Biochemist: The target is a DUF1858 domain-containing protein, and its mostly helical site mixes methionine, isoleucine and valine with many lysines. How does a nanobody cover a surface that is both greasy and positively charged?

The target sequence is: MIKITSETKLSDILKEYPWLKDELVKISPKFKMLKTPIAKVMMRKVDISKMSKISEIDVNTIITKLNELIESHNNEN

The starting nanobody is: QVQLVESGGGLVQAGGSLRLSCAASGSVTSSDPMGWYRQAPGKQRELVAAILSPDVTIYADSVKGRFTLSRDNAKNTVYLQMNSLKPEDTAVYYCNVFKDGLYWGQGTQVTVSS

Here is the predicted structure of the unmutated complex.
């Protein structure tokens, strides 16, 4: 598992866990925009700290929910 | 319901500037992401710039440094200042807002002559 910090880019997370793109809405409905053409630019320019600003969810909560989604996926597969 | 009205397009010489405006009405709020896409003939519609939150604005690499996106929350309006225009910027420019999906304006033509 990669270590996720406030500086981790969304593109790095999705490179390691490509299935997360469909699961990010579980953290915030704001992340539905990843299913639109915005995603291409967003993945290159947005890190966890910016995801926190977009969703209005604090960084530590986003990291915790990401790790929970990754662990849940590994248990199902 | 959401309505978007674009204005400010036109014909301009290369190196020139234009300012596009997009006024949102209906259920749109200042927290809804807004931005601009463009579509040239025979090409797919591409993102130009978007305000994703008050503190997060993104730009396509092809326009970064030349275009500036801003928002007037009192008027629920976004502006695209386009400087150092190139013929490659020629396209129909579409305003958009994201709520639970993307909503589009009718588009405004920008033509940059050499």
């Amino acid at each position: 598992m990669i270590k996720i910090t406030s500086e981790t880019k969304l593109s790095d997370i999705l490179k390691e866990y490509p299935w997360l793109k469909d699961e990010l809405v579980k953290i915030s409905p704001k992340f539905k925009m990843l299913k639109t053409p915005i995603a291409k630019v967003m993945m290159r320019k947005v890190d966890i700290s910016k995801m926190s600003k977009i969703s209005e969810i604090d960084v530590n909560t986003i990291i915790t929910k990401l790790n929970e989604l990754i662990e849940s996926h590994n248990n199902e597969n | 319901q959401v309505q978007l009205v674009e204005s400010g397009g036109g014909l301009v010489q290369a190196g020139g500037s234009l300012r596009l405006s997009c006024a949102a009405s209906g259920s749109v709020t200042s927290s809804d992401p807004m931005g601009w896409y463009r579509q040239a003939p025979g090409k797919q519609r591409e993102l130009v710039a978007a305000i994703l939150s008050p503190d997060v604005t993104i730009y396509a690499d092809s326009v970064k440094g030349r275009f500036t996106l801003s928002r007037d929350n009192a008027k629920n309006t976004v502006y695209l200042q386009m400087n150092s225009l190139k013929p490659e910027d020629t396209a129909v420019y579409y305003c958009n807002v994201f709520k639970d999906g993307l909503y589009w304006g009718q588009g405004t033509q920008v033509t940059v002559s050499s």

Structural biologist: Lysine offers a hydrocarbon stem as well as a charge. Initially, the binder's CDR2 residues Leu52, Val56 and Ile58 lie against target side chains including Val41, Lys45, Lys50 and Ile54, while Phe98 and Leu102 of CDR3 together cover target Lys32, Met33 and Thr36. Numbering runs sequentially along each chain, without an antibody scheme. All structures and effects here are computed, not measured experimentally.

Biochemist: Does Pro33→Thr + Phe98→Trp + Leu102→Ile make it a weaker binder?

Structural biologist: No, predicted binding is essentially unchanged. Thr33 in CDR1 rests more fully on target Met33 than proline does. Trp98 keeps target Lys32 and Met33 but leaves Thr36, which Ile102 still covers. With contacts traded elsewhere too, the parent sequence, meaning the best so far, stays.

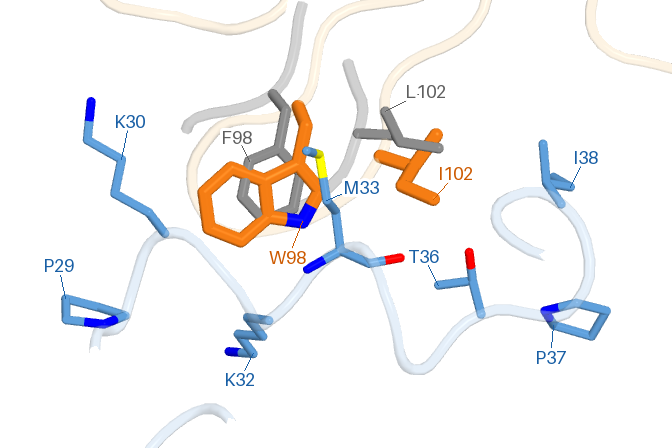
Phe98→Trp + Leu102→Ile near target Lys32, Met33 and Thr36, with old side chains gray, new ones orange and target residues blue. Throughout, dashed lines are the polar contacts of just the one model drawn; only those that persist from model to model count as bonds in the text.

Biochemist: Is Ser31→Ile + Val56→Thr + Asp100→Ile better, worse or equivalent?

Structural biologist: Worse, by prediction, with no reliable placement on the target. In the parent sequence, Ser31 makes a backbone hydrogen bond with target Lys30, Val56 meets target Lys50, Lys53 and Ile54, and Asp100 has no steady partner. Threonine's hydroxyl may suit that patch poorly, but the substitutions cannot be separated.

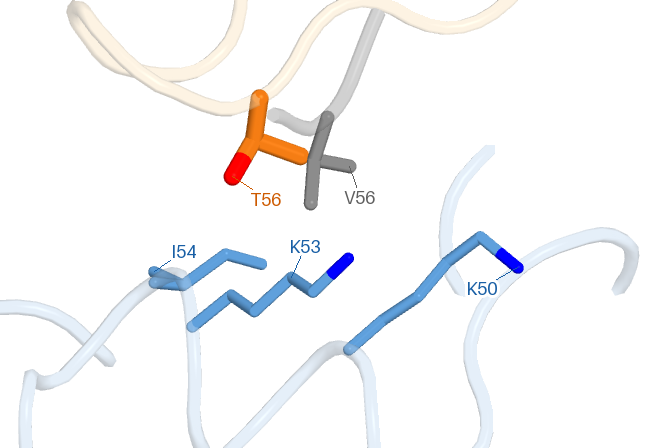
Val56→Thr beside target Lys50, Lys53 and Ile54.

Biochemist: Does Val56→Gln improve binding, or is it a liability?

Structural biologist: It's a large predicted liability, and the binding geometry becomes uncertain. A polar amide is probably a poor replacement for valine against target Ile54 and the neighboring lysine stems.

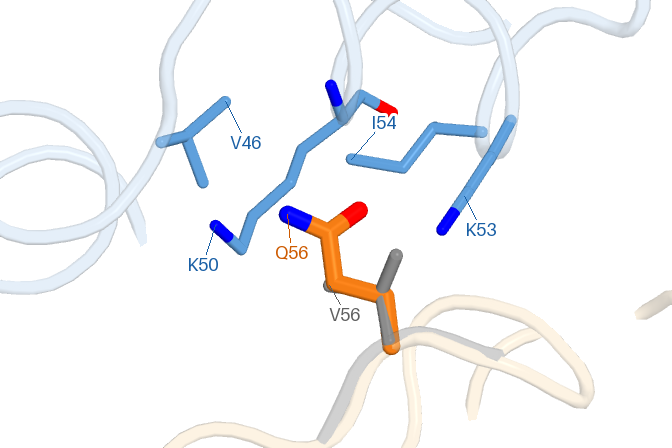
Val56→Gln, laid onto the parent's pose, near target Lys50, Lys53 and Ile54.

Biochemist: Would Val56→Phe be worth keeping?

Structural biologist: Not especially; modelled binding barely changes. The ring retains target Lys50 and Ile54 and exchanges Lys53 for Val46. There seems to be room for a larger hydrophobic group, but valine stays.

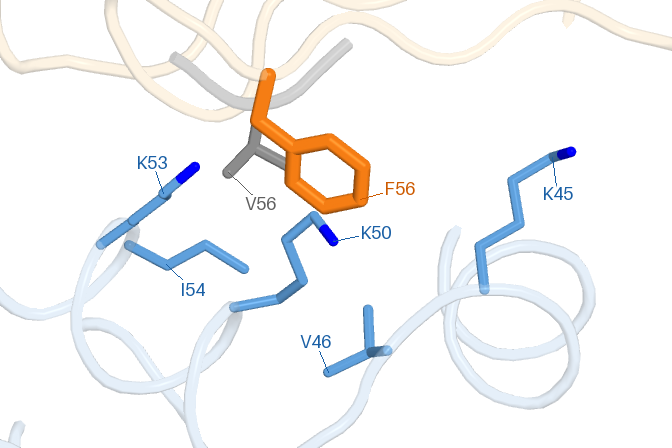
Val56→Phe among target Val46, Lys50 and Ile54.

Biochemist: Can the Ile58→Val mutant out-bind the parent sequence?

Structural biologist: No, it ties in the predictions. Although a carbon shorter, valine still reaches target Val41 and Lys45. Binder Leu52 loses touch with target Met42, at no evident cost.

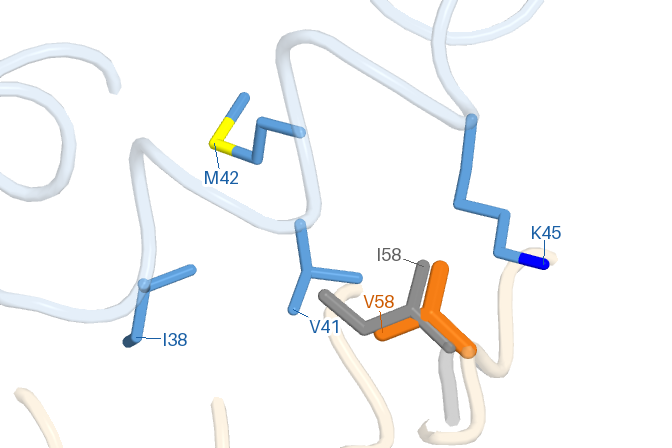
Ile58→Val near target Val41, Met42 and Lys45.

Biochemist: Where does Leu52→Asp stand relative to the parent sequence?

Structural biologist: Far behind in predicted binding, and without a dependable pose. Leu52 sits among target Met33, Met42 and Ile54. A carboxylate there would presumably shed water without finding a charged partner, however many lysines lie elsewhere.

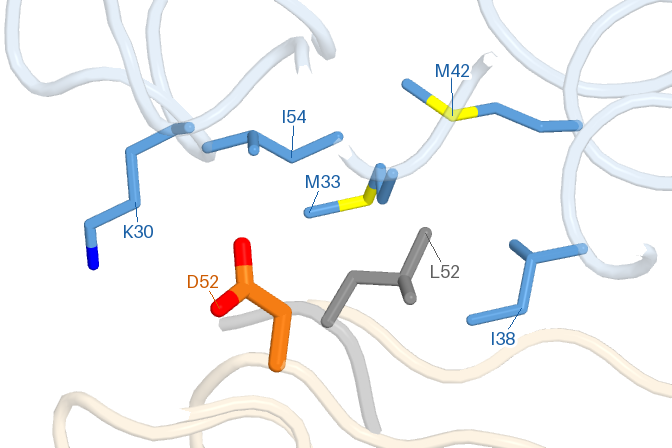
Leu52→Asp, laid onto the parent's pose, near target Met33, Met42 and Ile54.

Biochemist: Does Leu52→Phe + Ser53→Phe + Tyr59→His weaken binding?

Structural biologist: Yes, it is expected to. Of these CDR2 residues, Leu52 is already well packed, whereas Ser53 only grazes target Lys53 and Ile54, and Tyr59 grazes target Val41 and Lys45. Two adjacent rings might crowd the interface, but the mutant's placement is too uncertain to tell.

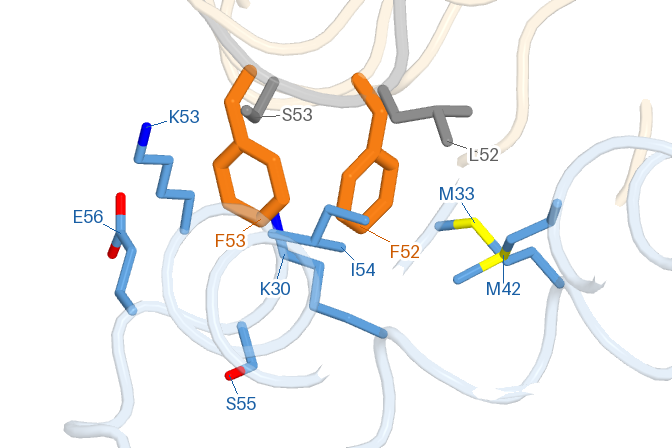
Leu52→Phe + Ser53→Phe, laid onto the parent's pose, near target Met33, Lys53 and Ile54.

Biochemist: How would you rate Asp55→Glu + Phe98→Val + Gly101→Thr?

Structural biologist: Equivalent in computed binding. The longer Glu55 settles against target Lys53, while Val98 keeps target Met33 but gives up Lys32 and Thr36. Thr101, like glycine, finds no steady partner. The salt bridge from binder Asp61 to target Arg44 also goes, so gains and losses may cancel.

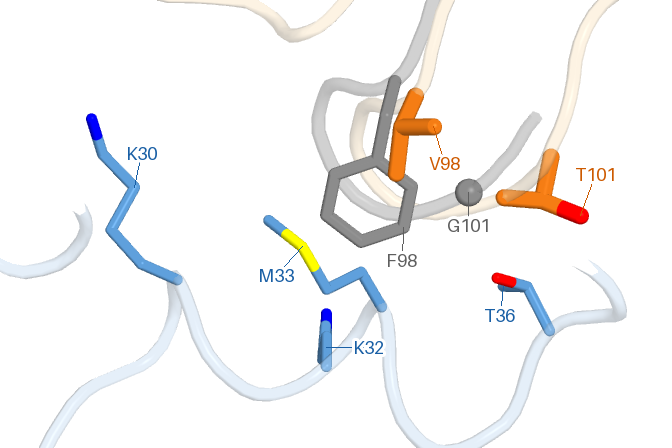
Phe98→Val + Gly101→Thr with target Lys32, Met33 and Thr36.

Biochemist: Is Asp55→Phe + Val56→Ile + Tyr59→Trp a help or a liability?

Structural biologist: A predicted liability, with no well-defined complex to inspect. It removes a negative charge near target Lys53 and enlarges the side chain facing target Ile54. Either could matter, as could the tryptophan.

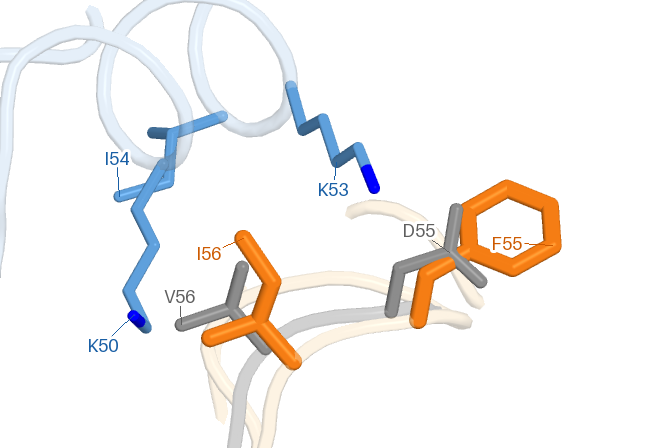
Asp55→Phe + Val56→Ile beside target Lys50, Lys53 and Ile54.

Biochemist: Would Tyr59→Trp alone be worth adopting?

Structural biologist: Not especially; predicted binding hardly moves. Either ring only brushes target Val41 and Lys45. That suggests the previous mutant's decline involves position 55 or 56.

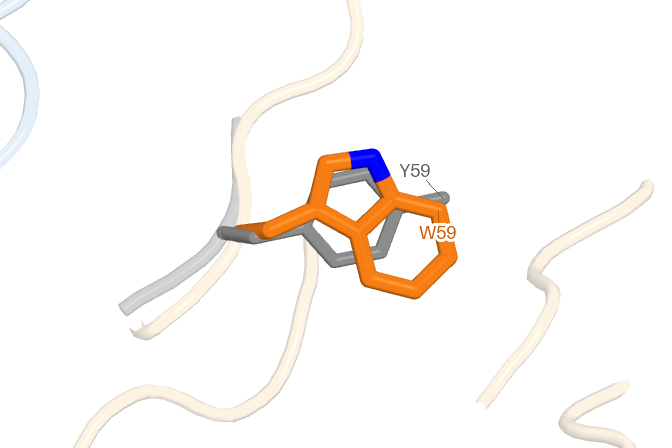
Tyr59→Trp, with no target residue close enough to draw.

Biochemist: Can Ile58→Val + Tyr59→Gly + Gly101→Thr out-bind the parent sequence?

Structural biologist: Yes, it is predicted to, and all three substitutions carry forward. Val58 keeps target Val41 and Lys45, Gly59 gains a backbone hydrogen bond to that lysine, and Thr101 has no steady contact. Binder Phe98 and Leu102 now reach target Ile38, and Leu102 also meets target Pro37, although binder Asp61 loses its salt bridge to target Arg44. Removing tyrosine may let the nanobody settle differently, but no mutant isolates that change.

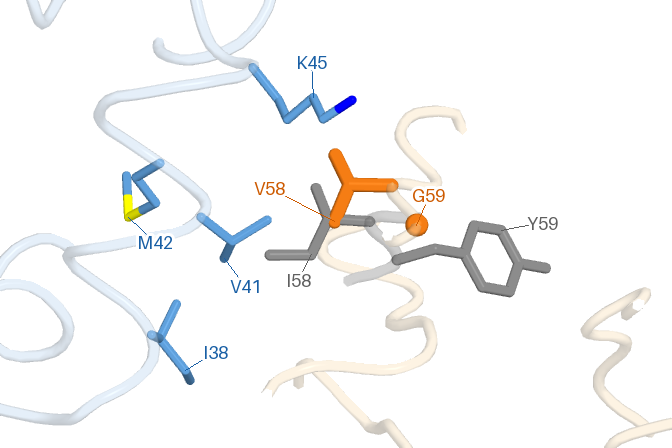
Ile58→Val + Tyr59→Gly near target Ile38, Val41 and Lys45.

Biochemist: Where does Asp32→Tyr + Ser53→Gly + Asp100→Glu stand against this new parent sequence?

Structural biologist: Behind it in modelled binding. Tyr32 loses aspartate's slight contact with target Lys30, Gly53 largely withdraws from target Ile54, and Glu100 stays at the fringe of target Lys32. Binder Ser31's hydrogen bond and CDR3's contacts with target Ile38 disappear too, so the cost may be spread over several loops.

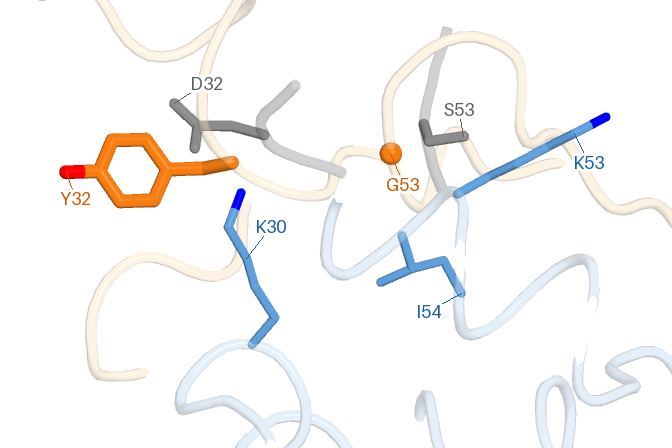
Asp32→Tyr + Ser53→Gly with target Lys30, Lys53 and Ile54.

Biochemist: Does Asp100→Gly make the binder weaker?

Structural biologist: No, computed binding is about the same. Both residues merely skim target Lys32, so this CDR3 charge apparently contributes little.

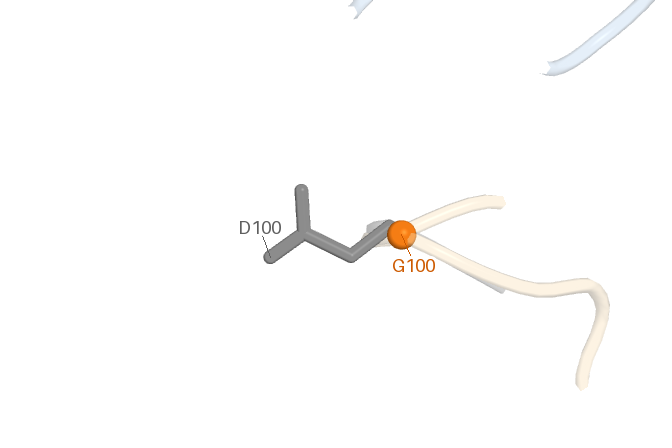
Asp100→Gly, with no target residue near enough to show.

Biochemist: Is Gly59→Val better, worse or equivalent?

Structural biologist: Equivalent, as predicted, so glycine stays. The backbone hydrogen bond to target Lys45 survives, which argues that glycine's unusual flexibility is not required.

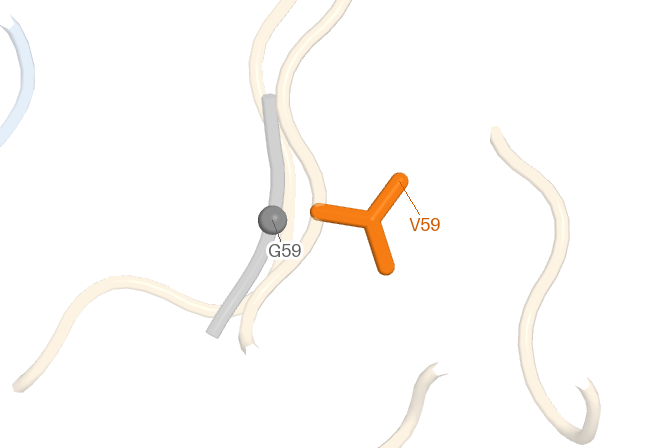
Gly59→Val, with no target residue within drawing range.

Biochemist: Does Val56→Phe help or hinder in the present parent sequence?

Structural biologist: It improves predicted binding and is kept. Valine here contacts target Lys50 and Lys53, whereas the ring spans target Val46, Lys50 and Ile54. Binder Ser53 shifts from target Ile54 to Lys53, and binder Gly59 loses its hydrogen bond. The same substitution is neutral in the starting design, perhaps because valine there already reaches Ile54, leaving the ring less to add.

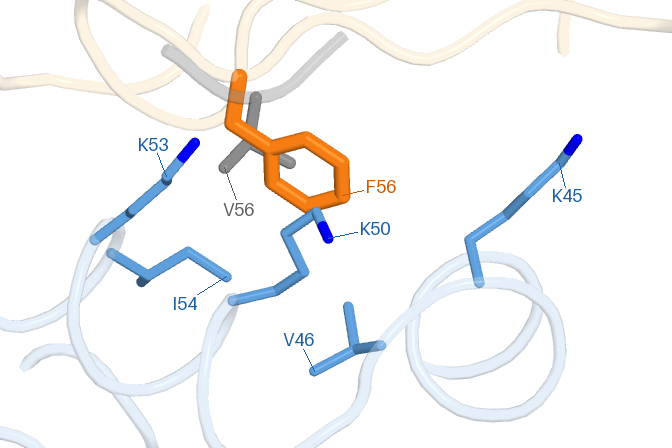
Val56→Phe near target Val46, Lys50, Lys53 and Ile54.

Biochemist: Would Asp55→Glu + Phe56→Val + Val58→Ile be worth keeping?

Structural biologist: No, predicted binding declines sharply. Glu55 still lies against target Lys53, but position 56 gives up target Val46 while regaining Lys53, and Ile58 loses target Lys45. Binder Leu102 also leaves target Pro37 and Ile38. Losing the ring probably contributes, though its share is unknown, and the return of binder Gly59's hydrogen bond does not compensate.

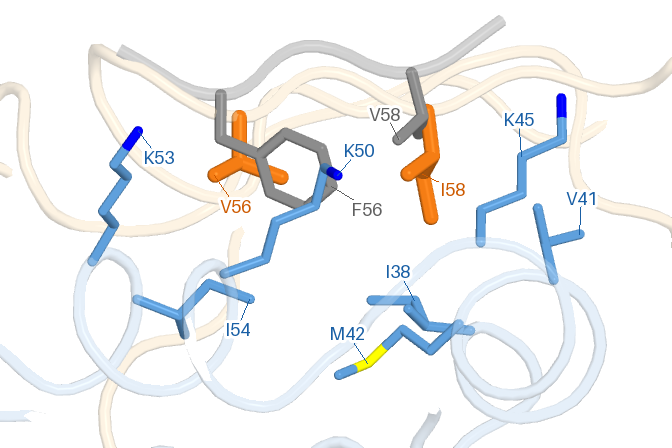
Phe56→Val + Val58→Ile near target Val41, Lys45, Lys50 and Ile54.

Biochemist: Can Pro33→Leu + Phe56→Asp + Gly59→Gln out-bind the parent sequence?

Structural biologist: No, it is predicted to fall far short, and no convincing pose emerges. In the parent sequence, Pro33 rests on target Met33 and Gly59 is marginal to target Arg44 and Lys45. I suspect the carboxylate facing target Val46 and Ile54, given glutamine's effect at 56, but the other substitutions may contribute.

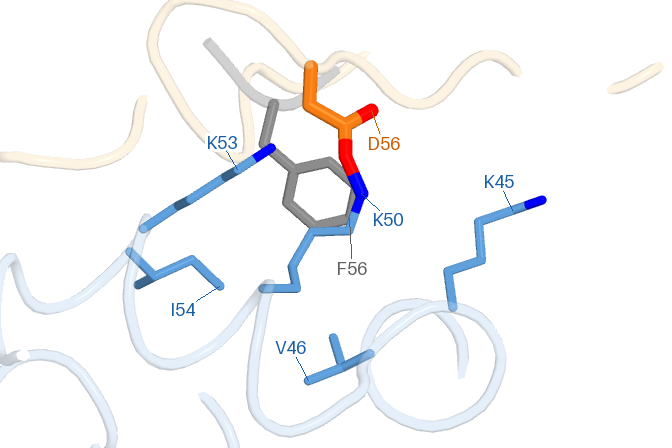
Phe56→Asp beside target Val46, Lys50 and Ile54.

Biochemist: Where does Asp100→Val stand?

Structural biologist: Level with the parent sequence in computed binding. Valine, like aspartate and glycine, makes only glancing contact with target Lys32, as befits a tolerant edge position.

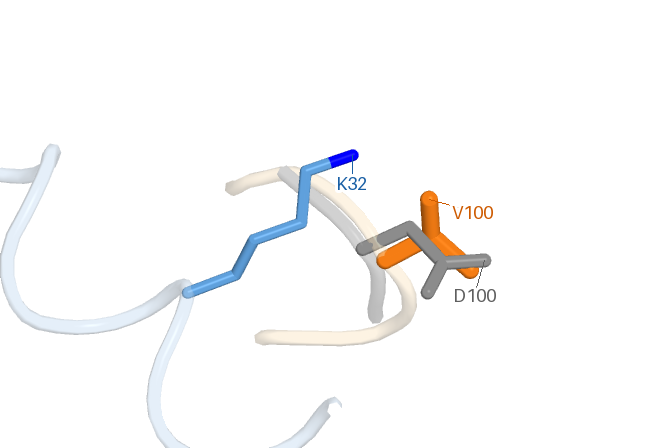
Asp100→Val near target Lys32.

Biochemist: Does Ser53→Ala make this a weaker binder?

Structural biologist: No, a stronger one by prediction, and it is kept. Alanine holds on to target Lys53 and adds Ile54. Dropping the hydroxyl plausibly lets a small nonpolar side chain fit against that isoleucine without burying a polar group.

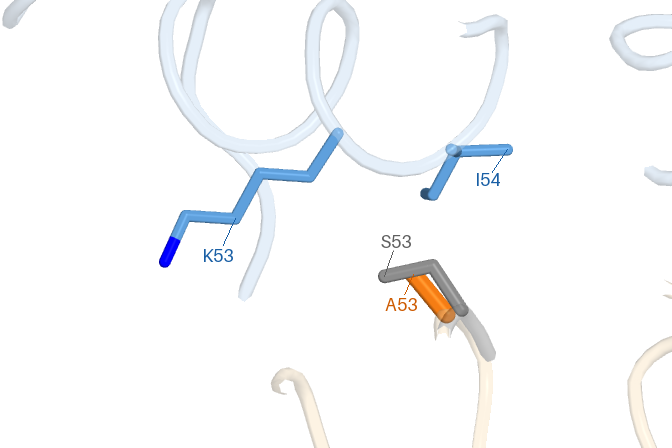
Ser53→Ala beside target Lys53 and Ile54.

Biochemist: Which design is best overall?

Structural biologist: The one carrying Ser53→Ala + Val56→Phe + Ile58→Val + Tyr59→Gly + Gly101→Thr. Its predicted binding is far better than the starting nanobody's, and its interface is modelled with confidence.

Its sequence is: QVQLVESGGGLVQAGGSLRLSCAASGSVTSSDPMGWYRQAPGKQRELVAAILAPDFTVGADSVKGRFTLSRDNAKNTVYLQMNSLKPEDTAVYYCNVFKDTLYWGQGTQVTVSS

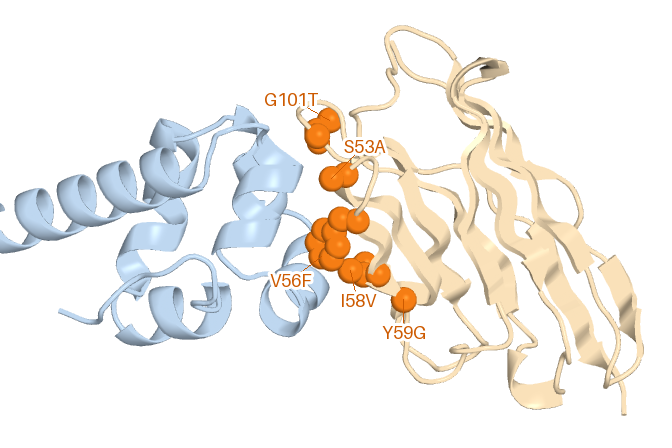
The final complex, with the target pale blue, the binder pale orange and side chains that differ from the start as orange spheres.

Biochemist: So what does this target want from a binder?

Structural biologist: The predictions favor a largely nonpolar CDR2 face, despite all the lysines. Around target Ile54, that means leucine at binder position 52, a small alanine at 53 and phenylalanine at 56, whose ring also covers target Lys45, Val46 and Lys50. The ring's advantage appears only with the substitutions at 58, 59 and 101 in place. Binder Val58 suffices against target Val41 and Lys45, and either glycine or valine serves at 59.

In the favored design, binder Pro33, Phe98 and Leu102 supply hydrophobic cover along the target from Lys32 to Ile38. Polar contacts complete it, with binder Asp55 forming a salt bridge to target Lys53 and binder Ser31 a backbone hydrogen bond to target Lys30, though neither is tested alone. Position 100 seems to need no charge.

Above all, the predictions argue against charged or strongly polar side chains at 52 and 56. More tentatively, they disfavor bulky rings at 52 and 53 together.